Target, an Mth938-like domain-containing protein: MVRIDSTTFGEIKIDGKVYYSDVIVWWDGRVEYREKSHVFAVDEYAKIAKEKPDCIVVGTGQAGVVRLEPQVLDLAREQGIEIFTEKSPKAIEIFNAFVKEGKRAVAVIHVTC

Starting minibinder, 71 residues: SPGITDEQLDRIYDLARRNPELFFRIFLRFLNGGGEEEEEEEEEDEEEEREIVEVLSQLSPEQLRQLYDLI

Predicted complex (target, then binder):
Amino acid sequence: MVRIDSTTFGEIKIDGKVYYSDVIVWWDGRVEYREKSHVFAVDEYAKIAKEKPDCIVVGTGQAGVVRLEPQVLDLAREQGIEIFTEKSPKAIEIFNAFVKEGKRAVAVIHVTC
Amino acid sequence: SPGITDEQLDRIYDLARRNPELFFRIFLRFLNGGGEEEEEEEEEDEEEEREIVEVLSQLSPEQLRQLYDLI
């Protein structure tokens, strides 16, 4: 069972391993690097939505800088995918809780601002 | 073009780690062209604000935009 252990500015620890980039973390334990961006855009959403998650938890950074393109919210509603947005320290708590519940959760985590 | 030095980046990361919200609020001021103007702050935040202003004032507008993409 995957667990995001902690995050501080510029760092995230997942299953005991420290990463120094933004990440996508899947319910099955996959961790992918993502290019830093202050926008969670439709193209990235679409790649995640192909796997039909129950929910996407967006960690908006330590200062909450990340914004979602409005079309992402519209598409998620149409496709039955719940989206949660929180500053990254809280977002990882929400992700961990969903994984413990057996949900197909995906965390998209910005680790800097 | 000449980038932000390693010393500057280390200092920026240190300041942003200590207080990310304060750092970013001041950083937005610099991105918008009003960076050296101080807002009223709690006394402990005044010192931290001065440290952030000091490092960000060393950066050109282009370097500030580069920094935005890095963090």

The site consists mostly of target loops. Phe9, Ala63, Val65 and Cys113 offer nonpolar surface, His38, Gln62 and Thr112 offer polar groups, and Lys87 carries a positive charge. A strand contributes His110. All structures and binding outcomes here are computed, and none comes from an experiment.

## Round 1

What does Tyr13Arg do in helix 1, where the tyrosine rests on target Phe9?

Prediction: The design binds more weakly. Arginine only grazes Phe9, suggesting that a flexible, charged chain replaces the ring poorly.

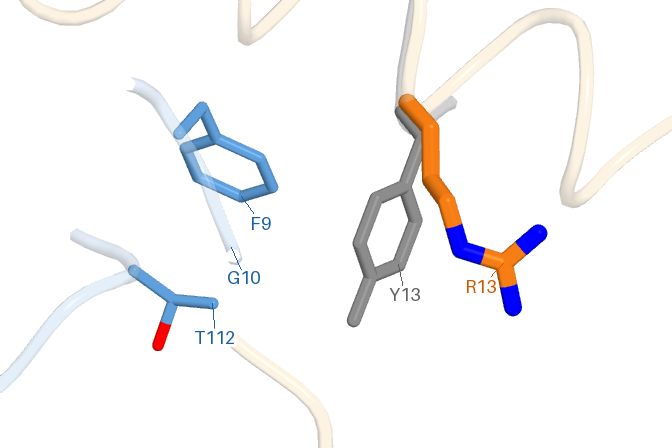
Tyr13Arg beside target Phe9, Gly10 and Thr112, with the old side chain gray, the new one orange and target residues blue. Each close-up shows one of several predicted models, with close polar atoms joined by dashes; the text follows the consensus of the predictions, so the two can differ.

## Round 2

What about Phe23His in helix 2, where the phenylalanine just reaches target Cys113?

Prediction: Affinity is lower. Histidine makes no lasting target contact, and its polarity may suit this spot less well.

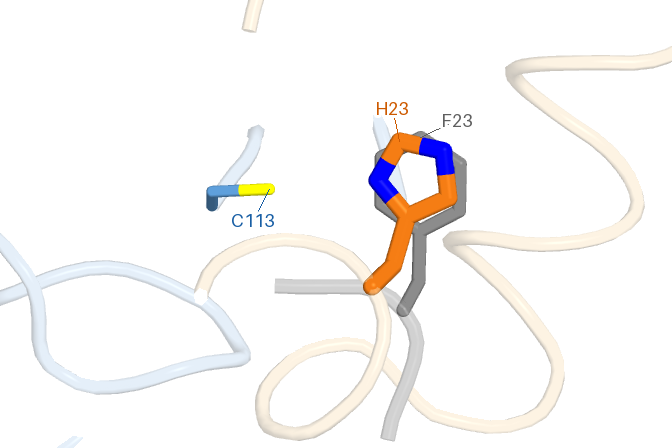
Phe23His near target Cys113.

## Round 3

Glu21 in helix 2 touches target Ala63 and forms a salt bridge with target Lys87. How does Glu21Asp fare?

Prediction: The design binds more tightly and becomes the running best. Aspartate keeps the bridge, and binder Phe23 now settles against target Cys113. The shorter acid may allow a closer fit.

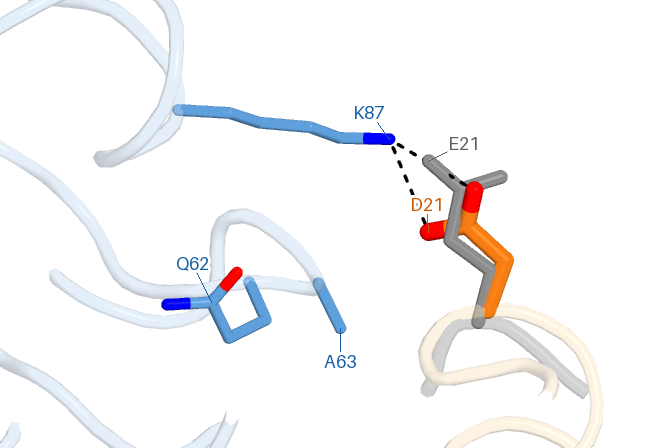
Glu21Asp with target Gln62, Ala63 and Lys87.

## Round 4

Binder Phe23 meets target Cys113, while the terminal Ile71 lies against target Phe9, Thr112 and Cys113. What follows from Phe23Leu/Ile71Phe?

Prediction: Binding is worse than for the running best. Leu23 loses steady contact, while Phe71 retains isoleucine's partners. Either substitution could be responsible.

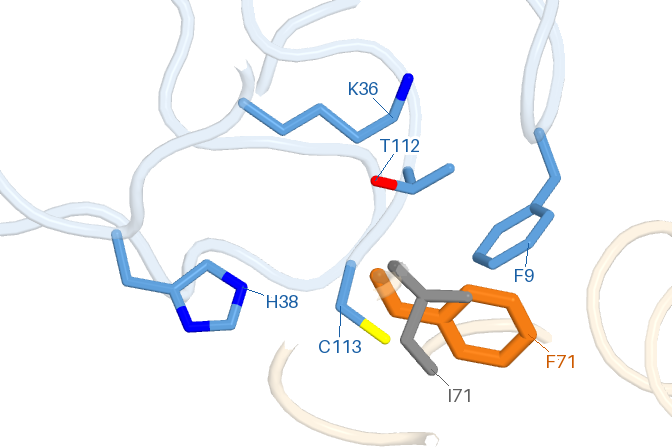
Ile71Phe among target Phe9, His38, Thr112 and Cys113.

## Round 5

What if Asp21Tyr/Ile71Tyr replaces both the acid paired with target Lys87 and the isoleucine beside target Phe9?

Prediction: Affinity is far lower. Tyr21 leans on target Ala63 and Lys87 without a salt bridge, and Tyr71 loses a backbone hydrogen bond to target His38. Both losses may contribute.

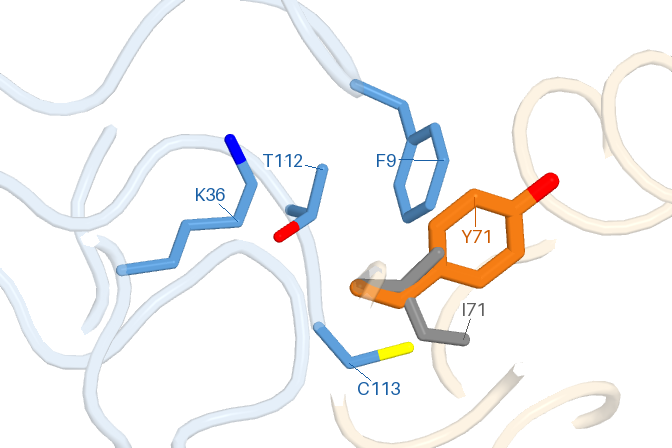
Ile71Tyr with target Phe9, Thr112 and Cys113.

## Round 6

Tyr68 in helix 4 lies against target His38 and hydrogen-bonds to it. What does Tyr68His do?

Prediction: The variant binds more weakly. His68 hardly meets His38, probably for lack of reach, and binder Ile71 stops packing against target Thr112.

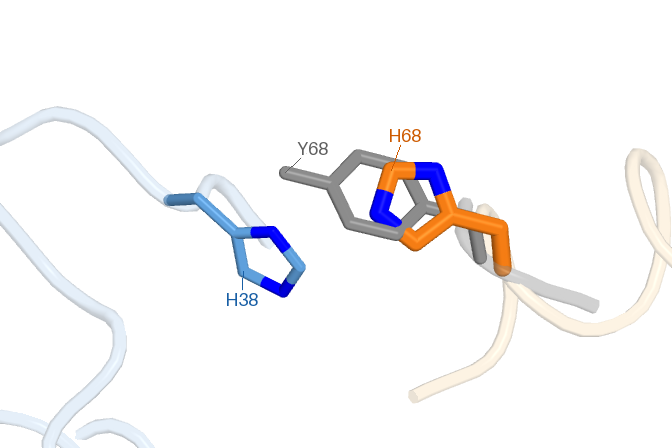
Tyr68His beside target His38.

## Round 7

How does Pro20His fare in helix 2, where proline sits against target Gln62 and Ala63?

Prediction: Binding is much worse. Histidine touches Gln62 and hydrogen-bonds to its backbone, but leaves Ala63. Proline's compact, rigid shape may matter more than the added bond.

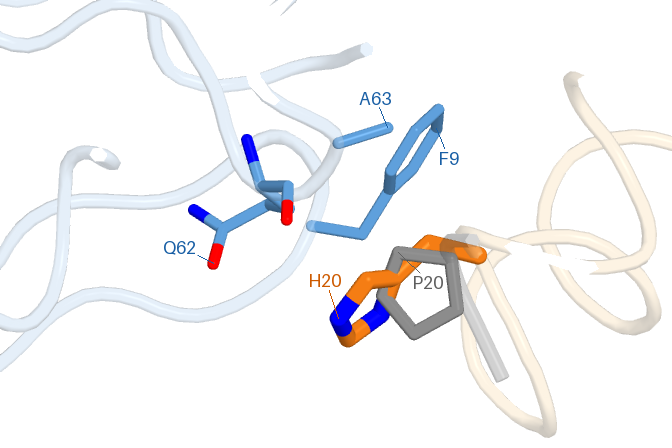
Pro20His near target Phe9, Gln62 and Ala63.

## Round 8

What happens with Asp21His, at the salt bridge to target Lys87?

Prediction: Affinity falls sharply. Histidine contacts Lys87 and hydrogen-bonds to it, but this apparently cannot replace the attraction between opposite charges.

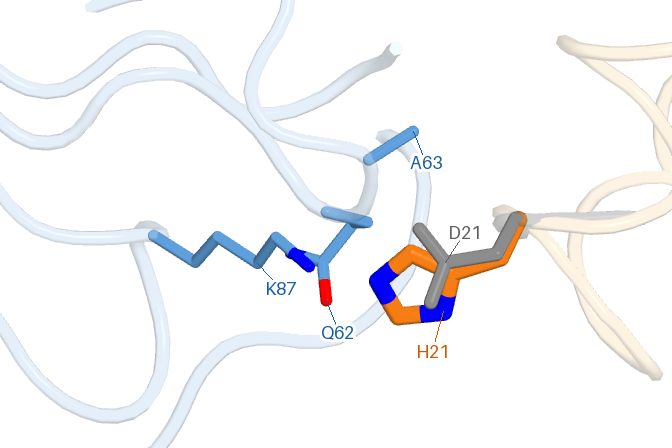
Asp21His with target Gln62, Ala63 and Lys87.

## Round 9

Ala16 in helix 1 contacts target Phe9, and Asp69 in helix 4 brushes target Lys36. What comes of Ala16Val/Asp69Asn?

Prediction: The design binds worse. Both contacts persist, but binder Arg17 loses its hydrogen bond to the Phe9 backbone, and binder Phe23 and Phe24 lose packing against target Cys113 and Ala63, respectively. The bulkier valine may shift the helices.

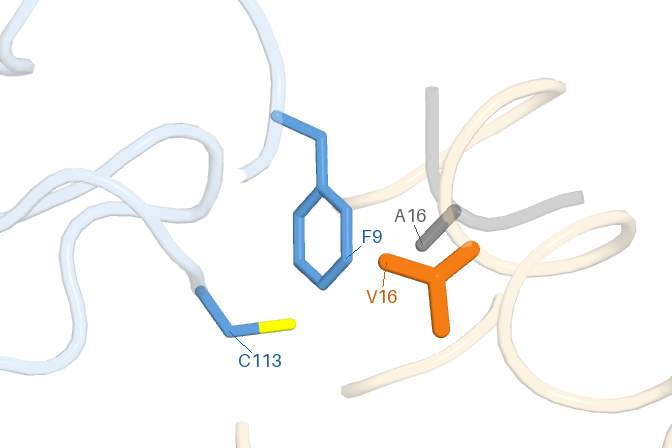
Ala16Val beside target Phe9 and Cys113.

## Round 10

What about Ala16Gly/Leu31Tyr, which changes the alanine against target Phe9 and a helix 2 leucine with no stable target contact?

Prediction: Affinity is higher, and both substitutions join the running best. Gly16 only skims Phe9, and Tyr31 stays off the interface. Binder Tyr13 gains packing against target Thr112 as binder Ile71 loses it, and binder Phe24 leaves target Ala63. Glycine may let helix 1 settle differently, though neither substitution is tested alone.

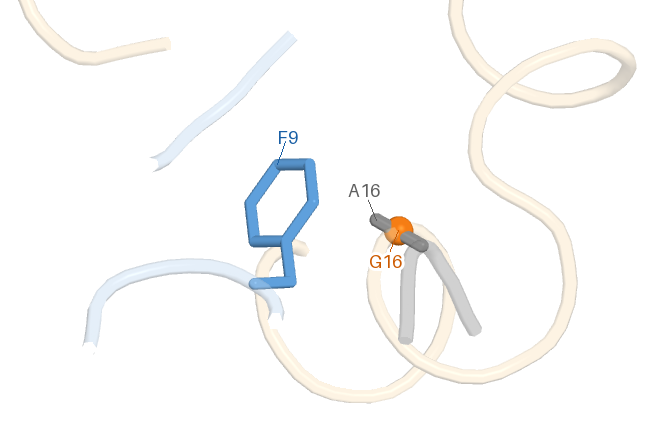
Ala16Gly beside target Phe9.

## Round 11

Binder Tyr13 now covers target Phe9, Gly10 and Thr112. What does Tyr13Arg do in this setting?

Prediction: It binds more weakly than the running best. Arginine scarcely reaches Phe9, and binder Arg17 also loses its packing there. The tyrosine ring seems to support this whole patch.

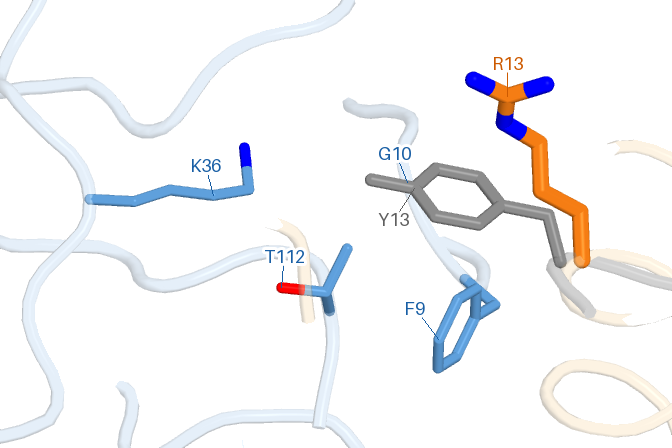
Tyr13Arg with target Phe9, Gly10, Lys36 and Thr112.

## Round 12

Binder Phe23 rests on target Cys113, while Glu54 in helix 3 has no steady target partner. How does Phe23Leu/Glu54Arg fare?

Prediction: The design binds better, and both are carried forward. Leu23 lightly touches target Phe9 and Cys113, binder Phe24 gains target His38, and binder Pro20 leaves target Ala63. Phe23Leu was also in the weaker pair of round 4, so its partner substitution or the changed background may make the difference.

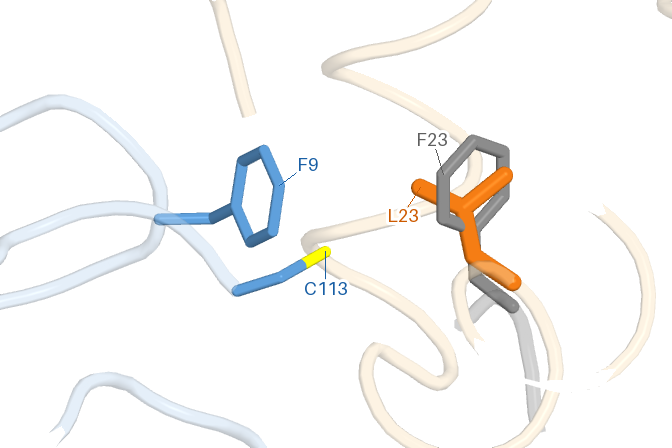
Phe23Leu near target Phe9 and Cys113.

## Round 13

Arg17 in helix 1 contacts target Phe9, and Phe24 in helix 2 spans target His38, Val65 and Cys113. What follows from Arg17Lys/Phe24Leu?

Prediction: Affinity is lower. Lys17 keeps Phe9 and adds a salt bridge to target Glu11, while Leu24 meets only target Ala63 and Val65. Losing the broad ring may outweigh the new bridge.

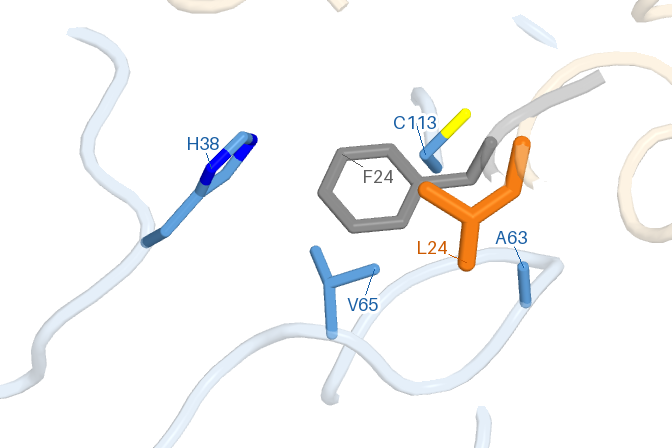
Phe24Leu among target His38, Ala63, Val65 and Cys113.

## Round 14

What if Tyr68Gln/Ile71Thr replaces the tyrosine bonded to target His38 and the isoleucine against target Phe9 and Cys113?

Prediction: The variant binds far more weakly. Gln68 has no lasting target contact, and Thr71 retains only backbone hydrogen bonds to target Thr112 and Cys113. Helix 2 contacts also rearrange. These smaller, polar side chains probably give up too much packing.

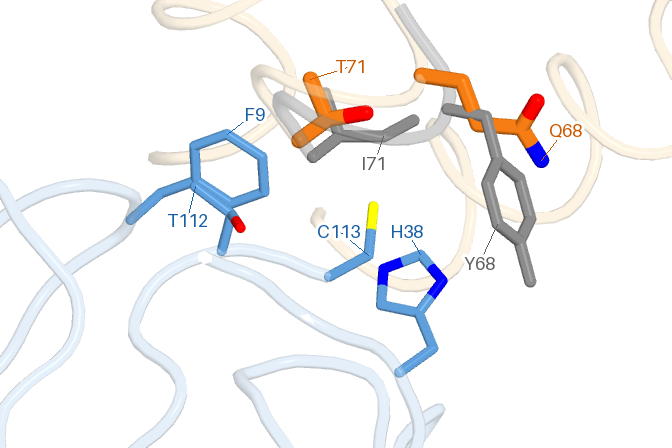
Tyr68Gln/Ile71Thr with target Phe9, His38, Thr112 and Cys113.

## Round 15

Binder Arg17 lies along target Phe9, and binder Tyr68 engages target His38. What does Arg17Ile/Tyr68His do?

Prediction: Binding is worse. Ile17 still contacts Phe9, but His68 only grazes His38. Round 6 suggests that losing the tyrosine could be enough to explain this.

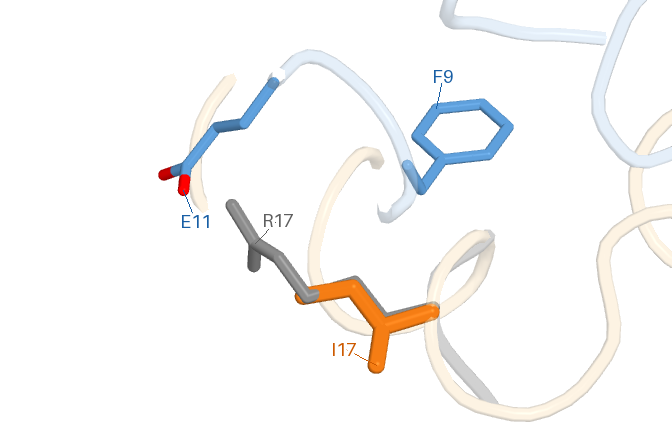
Arg17Ile near target Phe9 and Glu11.

## Round 16

Binder Tyr13 meets target Phe9, Gly10 and Thr112, and binder Phe24 meets target His38, Val65 and Cys113. What comes of Tyr13Arg/Phe24His?

Prediction: Affinity is much lower. Arg13 just brushes Phe9, His24 keeps only Val65, and binder Tyr68 loses its hydrogen bond to His38. Disturbing two aromatic contacts together likely compounds the cost.

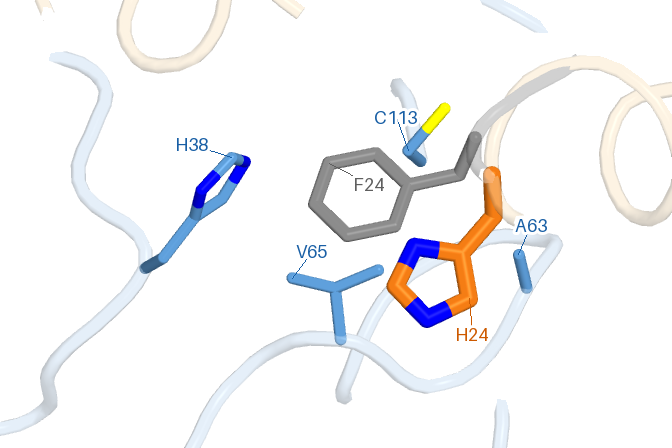
Phe24His among target His38, Ala63, Val65 and Cys113.

## Round 17

Binder Tyr13 and Ile71 both press against target Phe9. How does Tyr13Lys/Ile71Met fare?

Prediction: The design binds far worse. Lys13 touches only Phe9, while Met71 leaves it but stays against target Cys113. The backbones of binder Met71 and Leu70 gain hydrogen bonds to target His38 and Thr112, respectively, which apparently do not offset the lost packing.

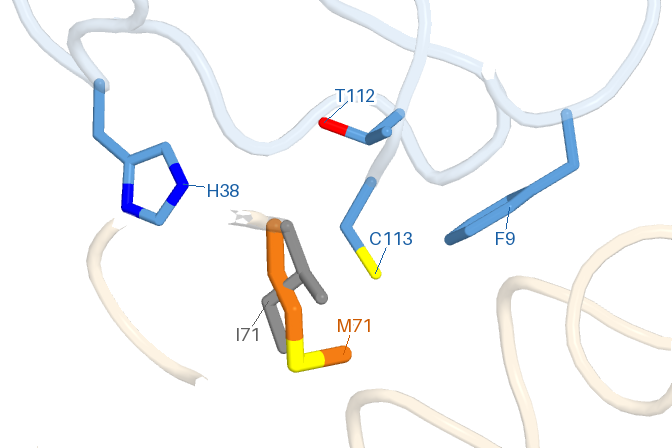
Ile71Met with target Phe9, His38, Thr112 and Cys113.

## What does this target want?

The overall best comes from round 12. It carries Ala16Gly/Glu21Asp/Phe23Leu/Leu31Tyr/Glu54Arg and is predicted to bind far more tightly than the starting design, with a confidently modelled interface.

Its sequence: SPGITDEQLDRIYDLGRRNPDLLFRIFLRFYNGGGEEEEEEEEEDEEEEREIVRVLSQLSPEQLRQLYDLI

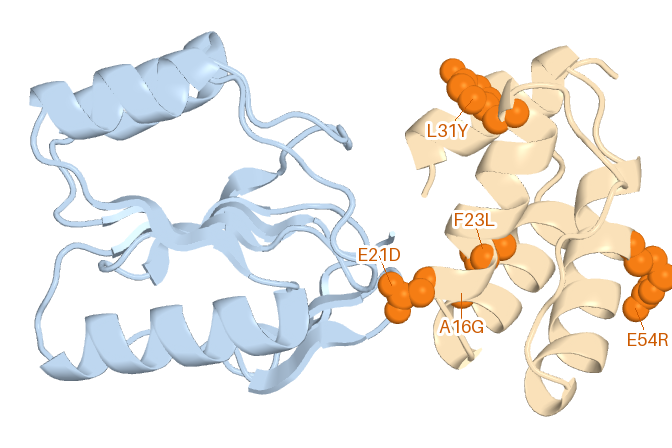
The final complex, with the target pale blue, the binder pale orange and side chains that differ from the start as orange spheres.

The predictions favor surrounding target Phe9 with binder Tyr13, Arg17, Pro20 and Ile71. The preferred side chains are an aromatic ring at 13, compact proline at 20 and branched, nonpolar isoleucine at 71, whose backbone bonds to target His110, Thr112 and Cys113. They also favor a broad nonpolar ring at 24 across target His38, Val65 and Cys113, a tyrosine at 68 that reaches target His38, and a short acid at 21 facing target Lys87. The evidence for binder positions 17, 24 and 71 comes only from paired substitutions, as do the gains with Gly16, Leu23, Tyr31 and Arg54.

The predictions argue against positive side chains at 13, histidine at 20 or 23, uncharged rings at 21 and shorter polar residues at 68. Designs that gain a hydrogen bond or salt bridge while giving up established packing are repeatedly predicted to bind more weakly.